User: How can a binder cover a surface where greasy methionine, valine and proline side chains sit among polar groups that need hydrogen-bond partners? The target is the ATP-dependent Clp protease adapter protein ClpS from an unclassified Alkalinema, and the binder is an 80-residue minibinder.

Target: MAVETIEQRSTSRQLAPKYRVLLYNDPFNTMEYVVQTLMHTVPSLTQPQAVSIMMEAHTNGQALVITCALEPAEFYSEMLKQHGLESTIEPDN

Starting binder: FGMKVLFDRFERDHPDNEEGMREAREVRAEHQRGMAPLMAAFKATGSSMTISEIVREMDKVFAKHKAKEMRVVERARREA

Backbone model:
């Protein structure tokens, strides 16, 4: 019954990959522009979160912006790049 | 809004300058320690600071350490 064999559905849900969107610091953009761009591009970020991300990237060279599914991660990273910031994505595993 | 480009250039151009690399790491570590109280204060106040106020405080910390970082890079170039 339980079949299934297709348990694979529950395991595939556990295997749904997530991706980290990373922001890197740069000498060209202002701190304020970075915060504004993060909030505009990634609407789920609050202002305190965007400031914290900016501060972390400034201090450590890079920061995690958000972890999400591949398609949103690609969209966010591409929008950050189009706004002149440096960004990549990487698997969260 | 950061010095990553300068440090990446230094590491590329002077890979054998172990003392210069150590000094750069120490300056970076000091900058991180200088930022820690500001980051903690921001977290504790629940973001009551304006973006302009935060940027102003970050600029003070950054300016102090930017000059040190530049001196380290320049000294390493001279000694390499």
């Amino acid at each position: 019954m339980a079949v299934e064999t297709i348990e694979q559905r529950s395991t595939s849900r556990q295997l749904a990959p997530k991706y980290r969107v990373l922001l890197y610091n740069d000498p060209f953009n202002t701190m304020e522009y970075v915060v504004q761009t993060l909030m505009h591009t990634v609407p789920s970020l609050t202002q305190p979160q965007a400031v914290s991300i900016m501060m972390e990237a400034h201090t450590n060279g890079q920061a995690l912006v958000i972890t999400c599914a591949l398609e949103p991660a690609e969209f966010y990273s591409e929008m950050l790049k189009q706004h002149g910031l440096e960004s990549t994505i990487e698997p969260d595993n | 809004f950061g010095m990553k480009v300068l440090f990446d250039r230094f590491e590329r151009d002077h890979p054998d300058n172990e003392e210069g690399m150590r000094e750069a790491r120490e300056v970076r570590a000091e900058h991180q320690r200088g930022m820690a109280p500001l980051m903690a204060a921001f977290k504790a106040t629940g973001s009551s600071m304006t973006i302009s106020e935060i940027v102003r405080e970050m600029d003070k910390v950054f300016a102090k350490h930017k000059a040190k970082e530049m001196r380290v890079v320049e000294r390493a170039r001279r000694e390499a």

Expert: It has to combine nonpolar packing with well-placed polar groups. Initially, its second and third helices lie against target M31, V51, M55 and H58, while its N-terminus meets the loop around target D26. All structures and binding outcomes here come from computation, not experiment. Each step is compared with the reference, the best design so far.

User: What does F1M do?

Expert: Binder F1 nestles among target N25, D26, M31, V34, M54, A57 and H58, with its backbone hydrogen-bonded. The substitution is predicted to be strongly deleterious. No reliable bound arrangement emerges, so contacts cannot show why.

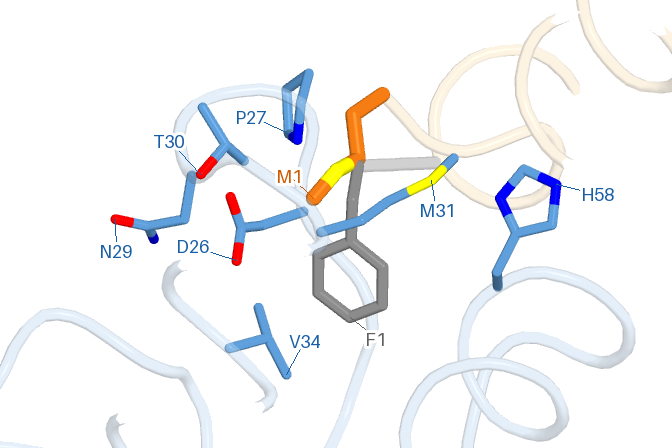
F1M overlaid on the earlier pose near target D26, M31 and H58, with the old side chain gray, the new one orange and target residues blue. Only one of the repeated predictions is pictured each time, with dashes for its possible hydrogen bonds; some don't hold up in repeat predictions, and the text doesn't count them.

User: And F1M together with D13E?

Expert: Binder D13, in the first helix, has no stable target contact. This pair comes out ahead in the prediction and becomes the reference. Binder M1 rests on target P27 and keeps a backbone hydrogen bond to target H58, while binder G2 loses its bond to target D26. Only D13E separates this from the previous variant, yet it gains no contact, leaving the reversal unexplained.

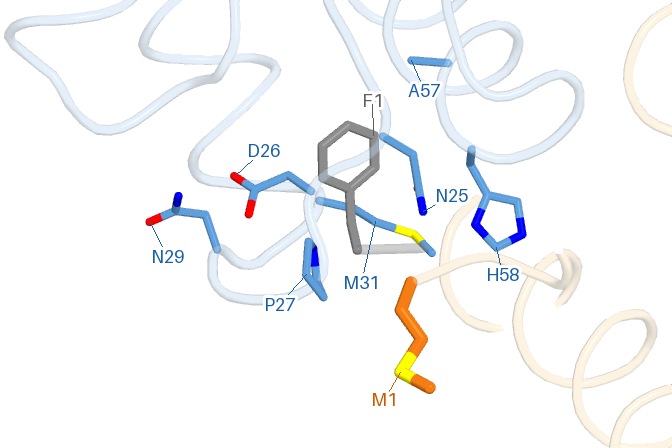
F1M beside target P27, M31 and H58.

User: What about G2A, L38K and D59E?

Expert: Binder G2 grazes target N25 and H58, L38 leans on target M55, and D59 brushes target M31. The variant is far inferior by the score, with no dependable pose. Putting lysine's charge against methionine may be costly, but that change is not isolated.

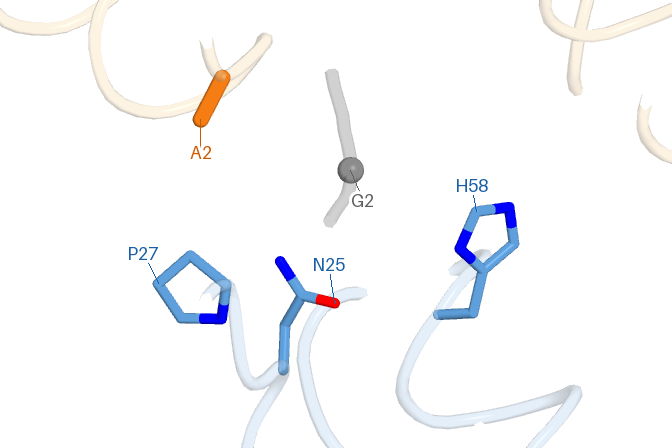
G2A overlaid on the earlier pose, near target N25, P27 and H58.

User: How does F62W fare?

Expert: Binder F62, in the third helix, lies against target H58. Predicted affinity increases, and W62 is kept. The larger ring reaches target M31 as well, plausibly covering more nonpolar surface. The pose shifts: binder S52 gains a hydrogen bond to target Q47, while binder M1 loosens its hold.

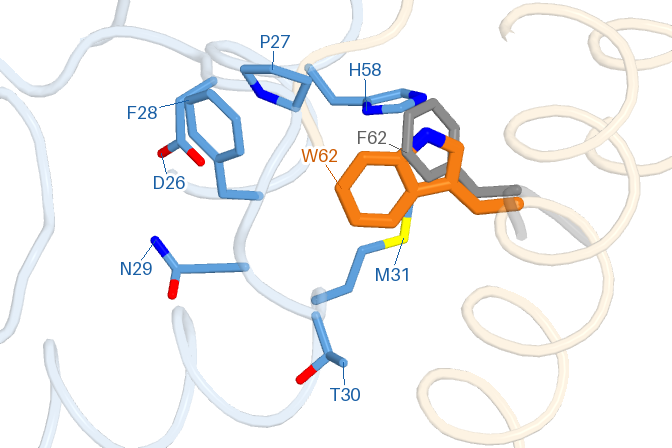
F62W near target M31 and H58, with the old binder overlaid on the new pose.

User: Suppose M1Q, G2W, V5L and I51V come together?

Expert: Binder M1 and G2 skim the target near N25, V5 has no lasting contact, and I51 meets target Q47 and P48. The set falls far behind in the prediction. Binder W2 reaches target P27, but the pose moves and the bond from binder S52 to target Q47 disappears, which may contribute.

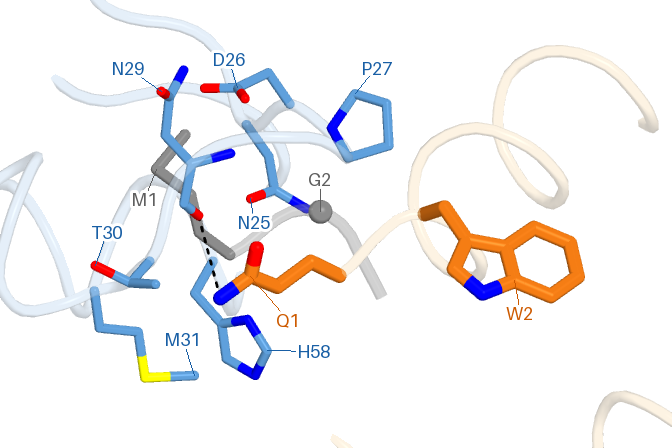
M1Q and G2W beside target N25, D26 and P27.

User: What happens with S47D?

Expert: Binder S47, in the loop before the third helix, now has no steady target partner. Aspartate is predicted to be beneficial and carries forward. It also lacks a partner, so contacts do not explain the gain.

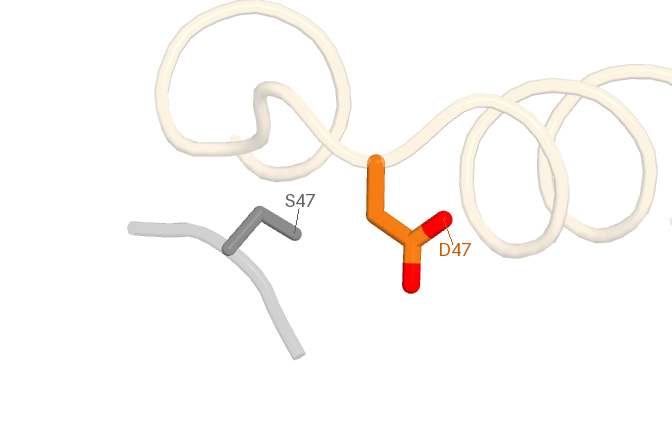
S47D with the old binder overlaid on the new pose and no target residue nearby.

User: And A67E?

Expert: Binder A67 sits in the third helix, off the interface. The substitution is predicted to be neutral and is not kept. Glutamate finds no target contact either.

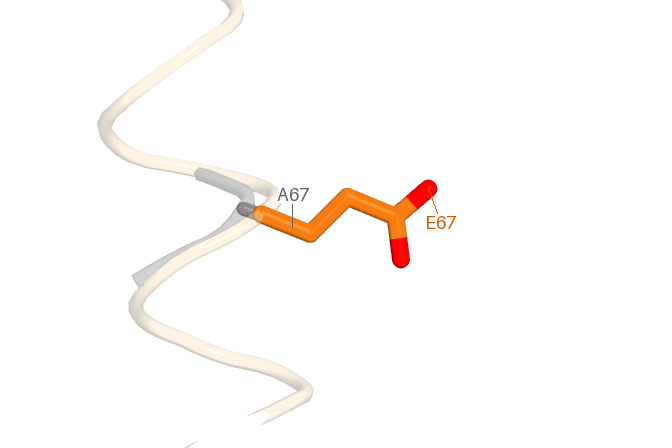
A67E, with no target residue close enough to draw.

User: What of G2A, K4Y and I51F?

Expert: Binder G2 lightly touches target N25 and H58, K4 has no partner, and I51 rests against target Q47 and P48. Predicted affinity decreases sharply. Binder F51 keeps those neighbours, the A2 backbone bonds to target N25, and Y4 grazes it. These contacts offer no clear cause.

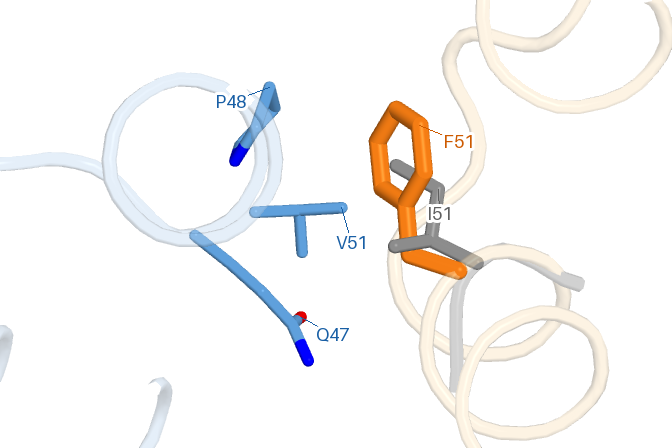
I51F beside target Q47, P48 and V51.

User: What does K43E do?

Expert: Binder K43, in the second helix, makes no stable target contact. The charge reversal is predicted to be tolerated, leaving the reference unchanged. Binder E43 likewise stays free, though M1 gains a backbone bond to target H58.

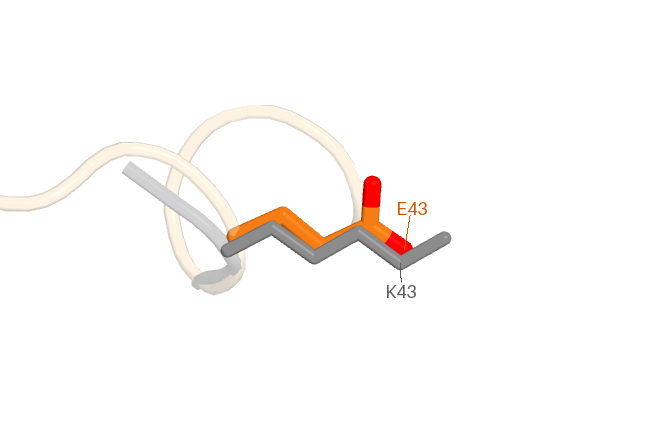
K43E, with no target residue nearby.

User: How about D8E with H31Y?

Expert: Binder D8 is off the interface, while H31, in the second helix, hydrogen-bonds to target H58. The pair comes out about level in the prediction and is set aside. Tyrosine preserves that bond. A new backbone bond from binder M1 to target N25 may offset contacts lost at target P27.

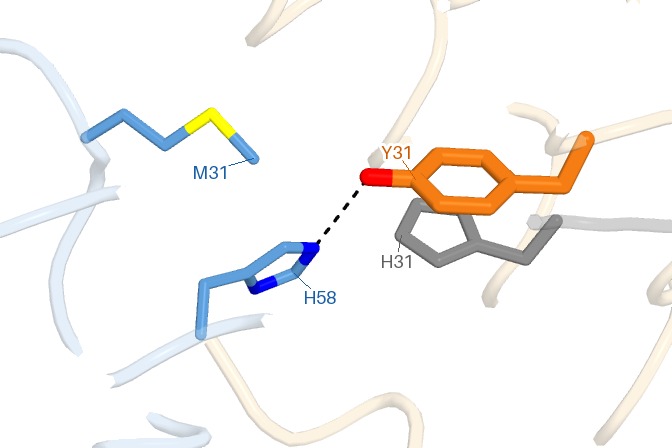
H31Y beside target M31 and H58.

User: And M3Q, L6A, R9K and R56Y?

Expert: Binder L6 sits against target P27 and R56 brushes target E32; binder M3 and R9 lack steady partners. The combination is predicted to be damaging. Binder A6 no longer reaches target P27, and binder K66 loses its bond to that proline's backbone, so a looser grip on this loop may contribute.

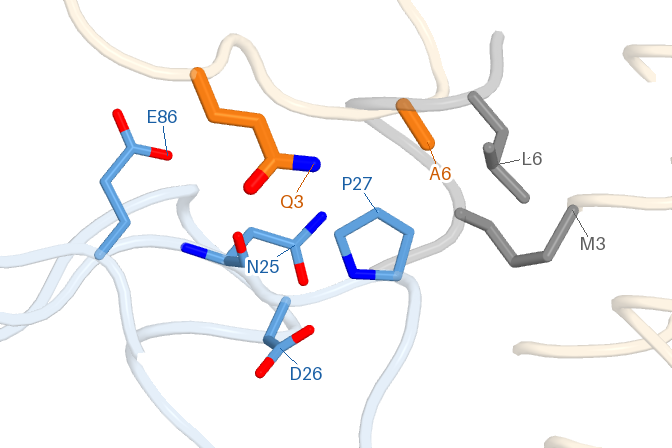
M3Q and L6A near target N25, P27 and E86, with the old binder overlaid on the new pose.

User: What about D59L alone?

Expert: Binder D59, in the third helix, touches target T30 and M31 and hydrogen-bonds to the backbone of target M31 and E32, despite E32's like charge. Leucine is predicted to be severely deleterious. No credible pose remains, probably because its side chain cannot accept hydrogen bonds from those backbone amides.

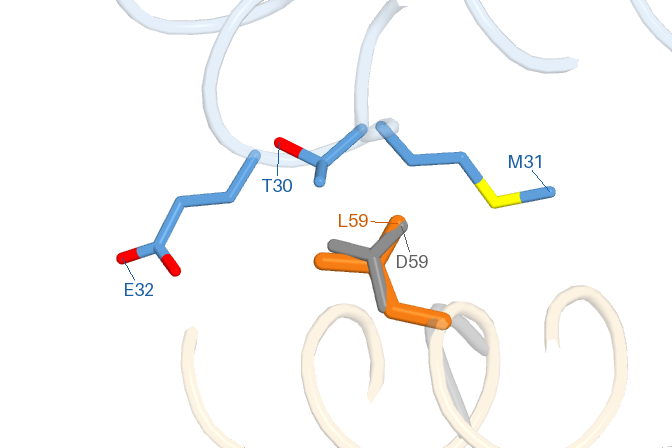
D59L overlaid on the earlier pose, beside target T30, M31 and E32.

User: How do H31Y, P37V and T50V fare?

Expert: Of these binder residues, only H31 engages the target, bonding to its H58. The trio is superior by the score and becomes the reference. Binder Y31 retains the bond, the S48 backbone bonds to target Q47, and R56 settles against target E32, although some packing elsewhere is lost. Removing proline may steady the second helix, but no substitution earns individual credit.

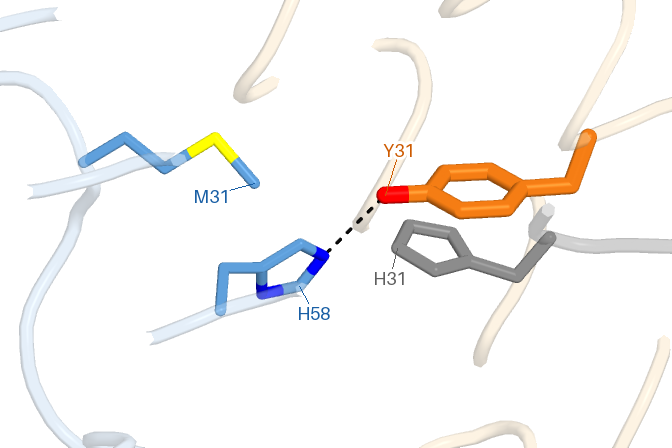
H31Y with target M31 and H58.

User: What follows from F42I, V55L and R56Y?

Expert: Binder F42 covers target P48 and V51, V55 fits against target M31, E32 and V51, and R56 forms a salt bridge with target E32. The variant comes out far behind in the prediction. Binder I42 misses target P48, L55 trades target M31 for V35, and Y56 cannot form the salt bridge. Any of these could matter.

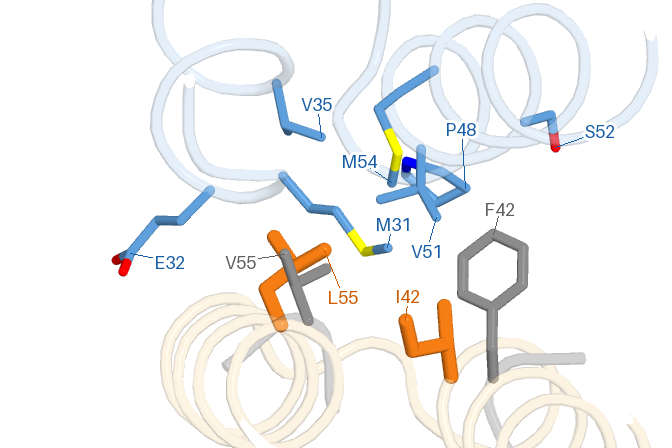
V55L and F42I near target M31, E32, V35, P48 and V51.

User: And E18R, A29R, E69F and A80Q?

Expert: None of these binder positions, spread over the second and third helices and the C-terminus, steadily touches the target. The set is predicted to be advantageous and is kept. The new side chains stay off the interface, but binder M1 and G2 gain backbone bonds to target H58, and M1 meets target G61. Any effect is presumably indirect.

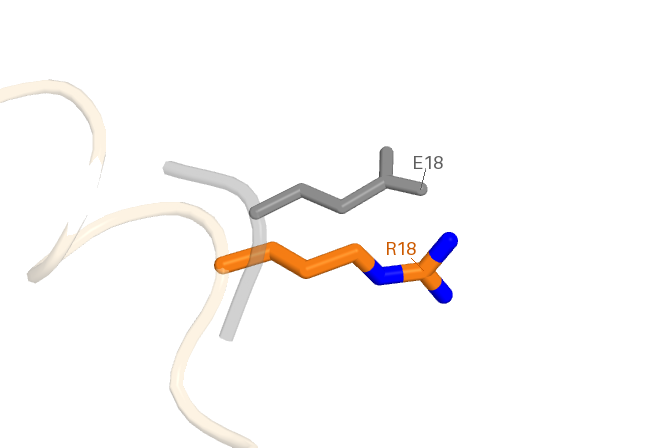
E18R, with no target residue within drawing range.

User: What about R28A, Q32N and K43E?

Expert: These second-helix binder residues have no lasting target contacts. Predicted affinity is essentially unchanged, and the reference stands. The replacements also lack partners, and binder M1 loses its contact with target G61 at little apparent cost.

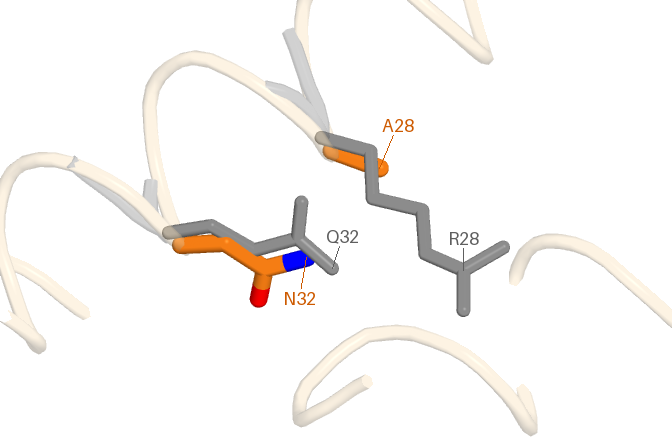
R28A and Q32N, with no target residue nearby.

User: Which design is best overall, and what does this target want?

Expert: The best carries F1M, D13E, E18R, A29R, H31Y, P37V, S47D, T50V, F62W, E69F and A80Q, and is far superior to the start by the score.

Final binder: MGMKVLFDRFEREHPDNREGMREAREVRREYQRGMAVLMAAFKATGDSMVISEIVREMDKVWAKHKAKFMRVVERARREQ

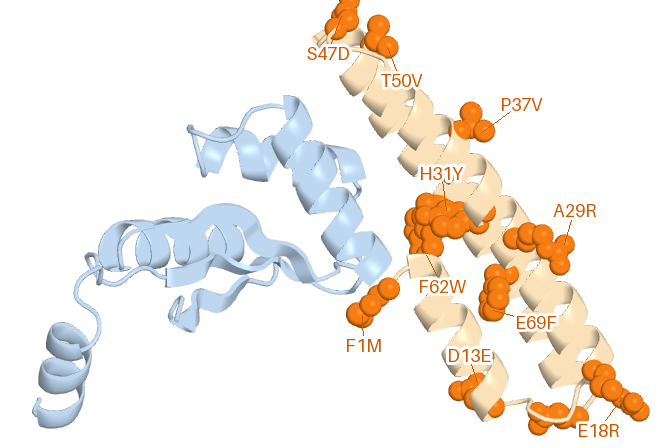
The whole final complex, with the target pale blue, the binder pale orange and side chains that differ from the start as orange spheres.

The predictions favor a nonpolar binder face: M35, M39 and M58 against target M55, F42 over target P48 and V51, compact V55 against target M31 and V51, and a broad W62 ring spanning target M31 and H58. Around it, binder D59 accepts hydrogen bonds from the target backbone, R56 pairs with target E32, S48 and S52 bond to target Q47, and Y31 and the N-terminal backbone engage target H58.

At the interface, single substitutions most clearly support tryptophan at binder position 62 and aspartate rather than leucine at 59. The predictions also discourage enlarging binder G2, placing a charge at 38, resizing I51 or disturbing F42, V55 and R56, though these warnings rest on combined substitutions.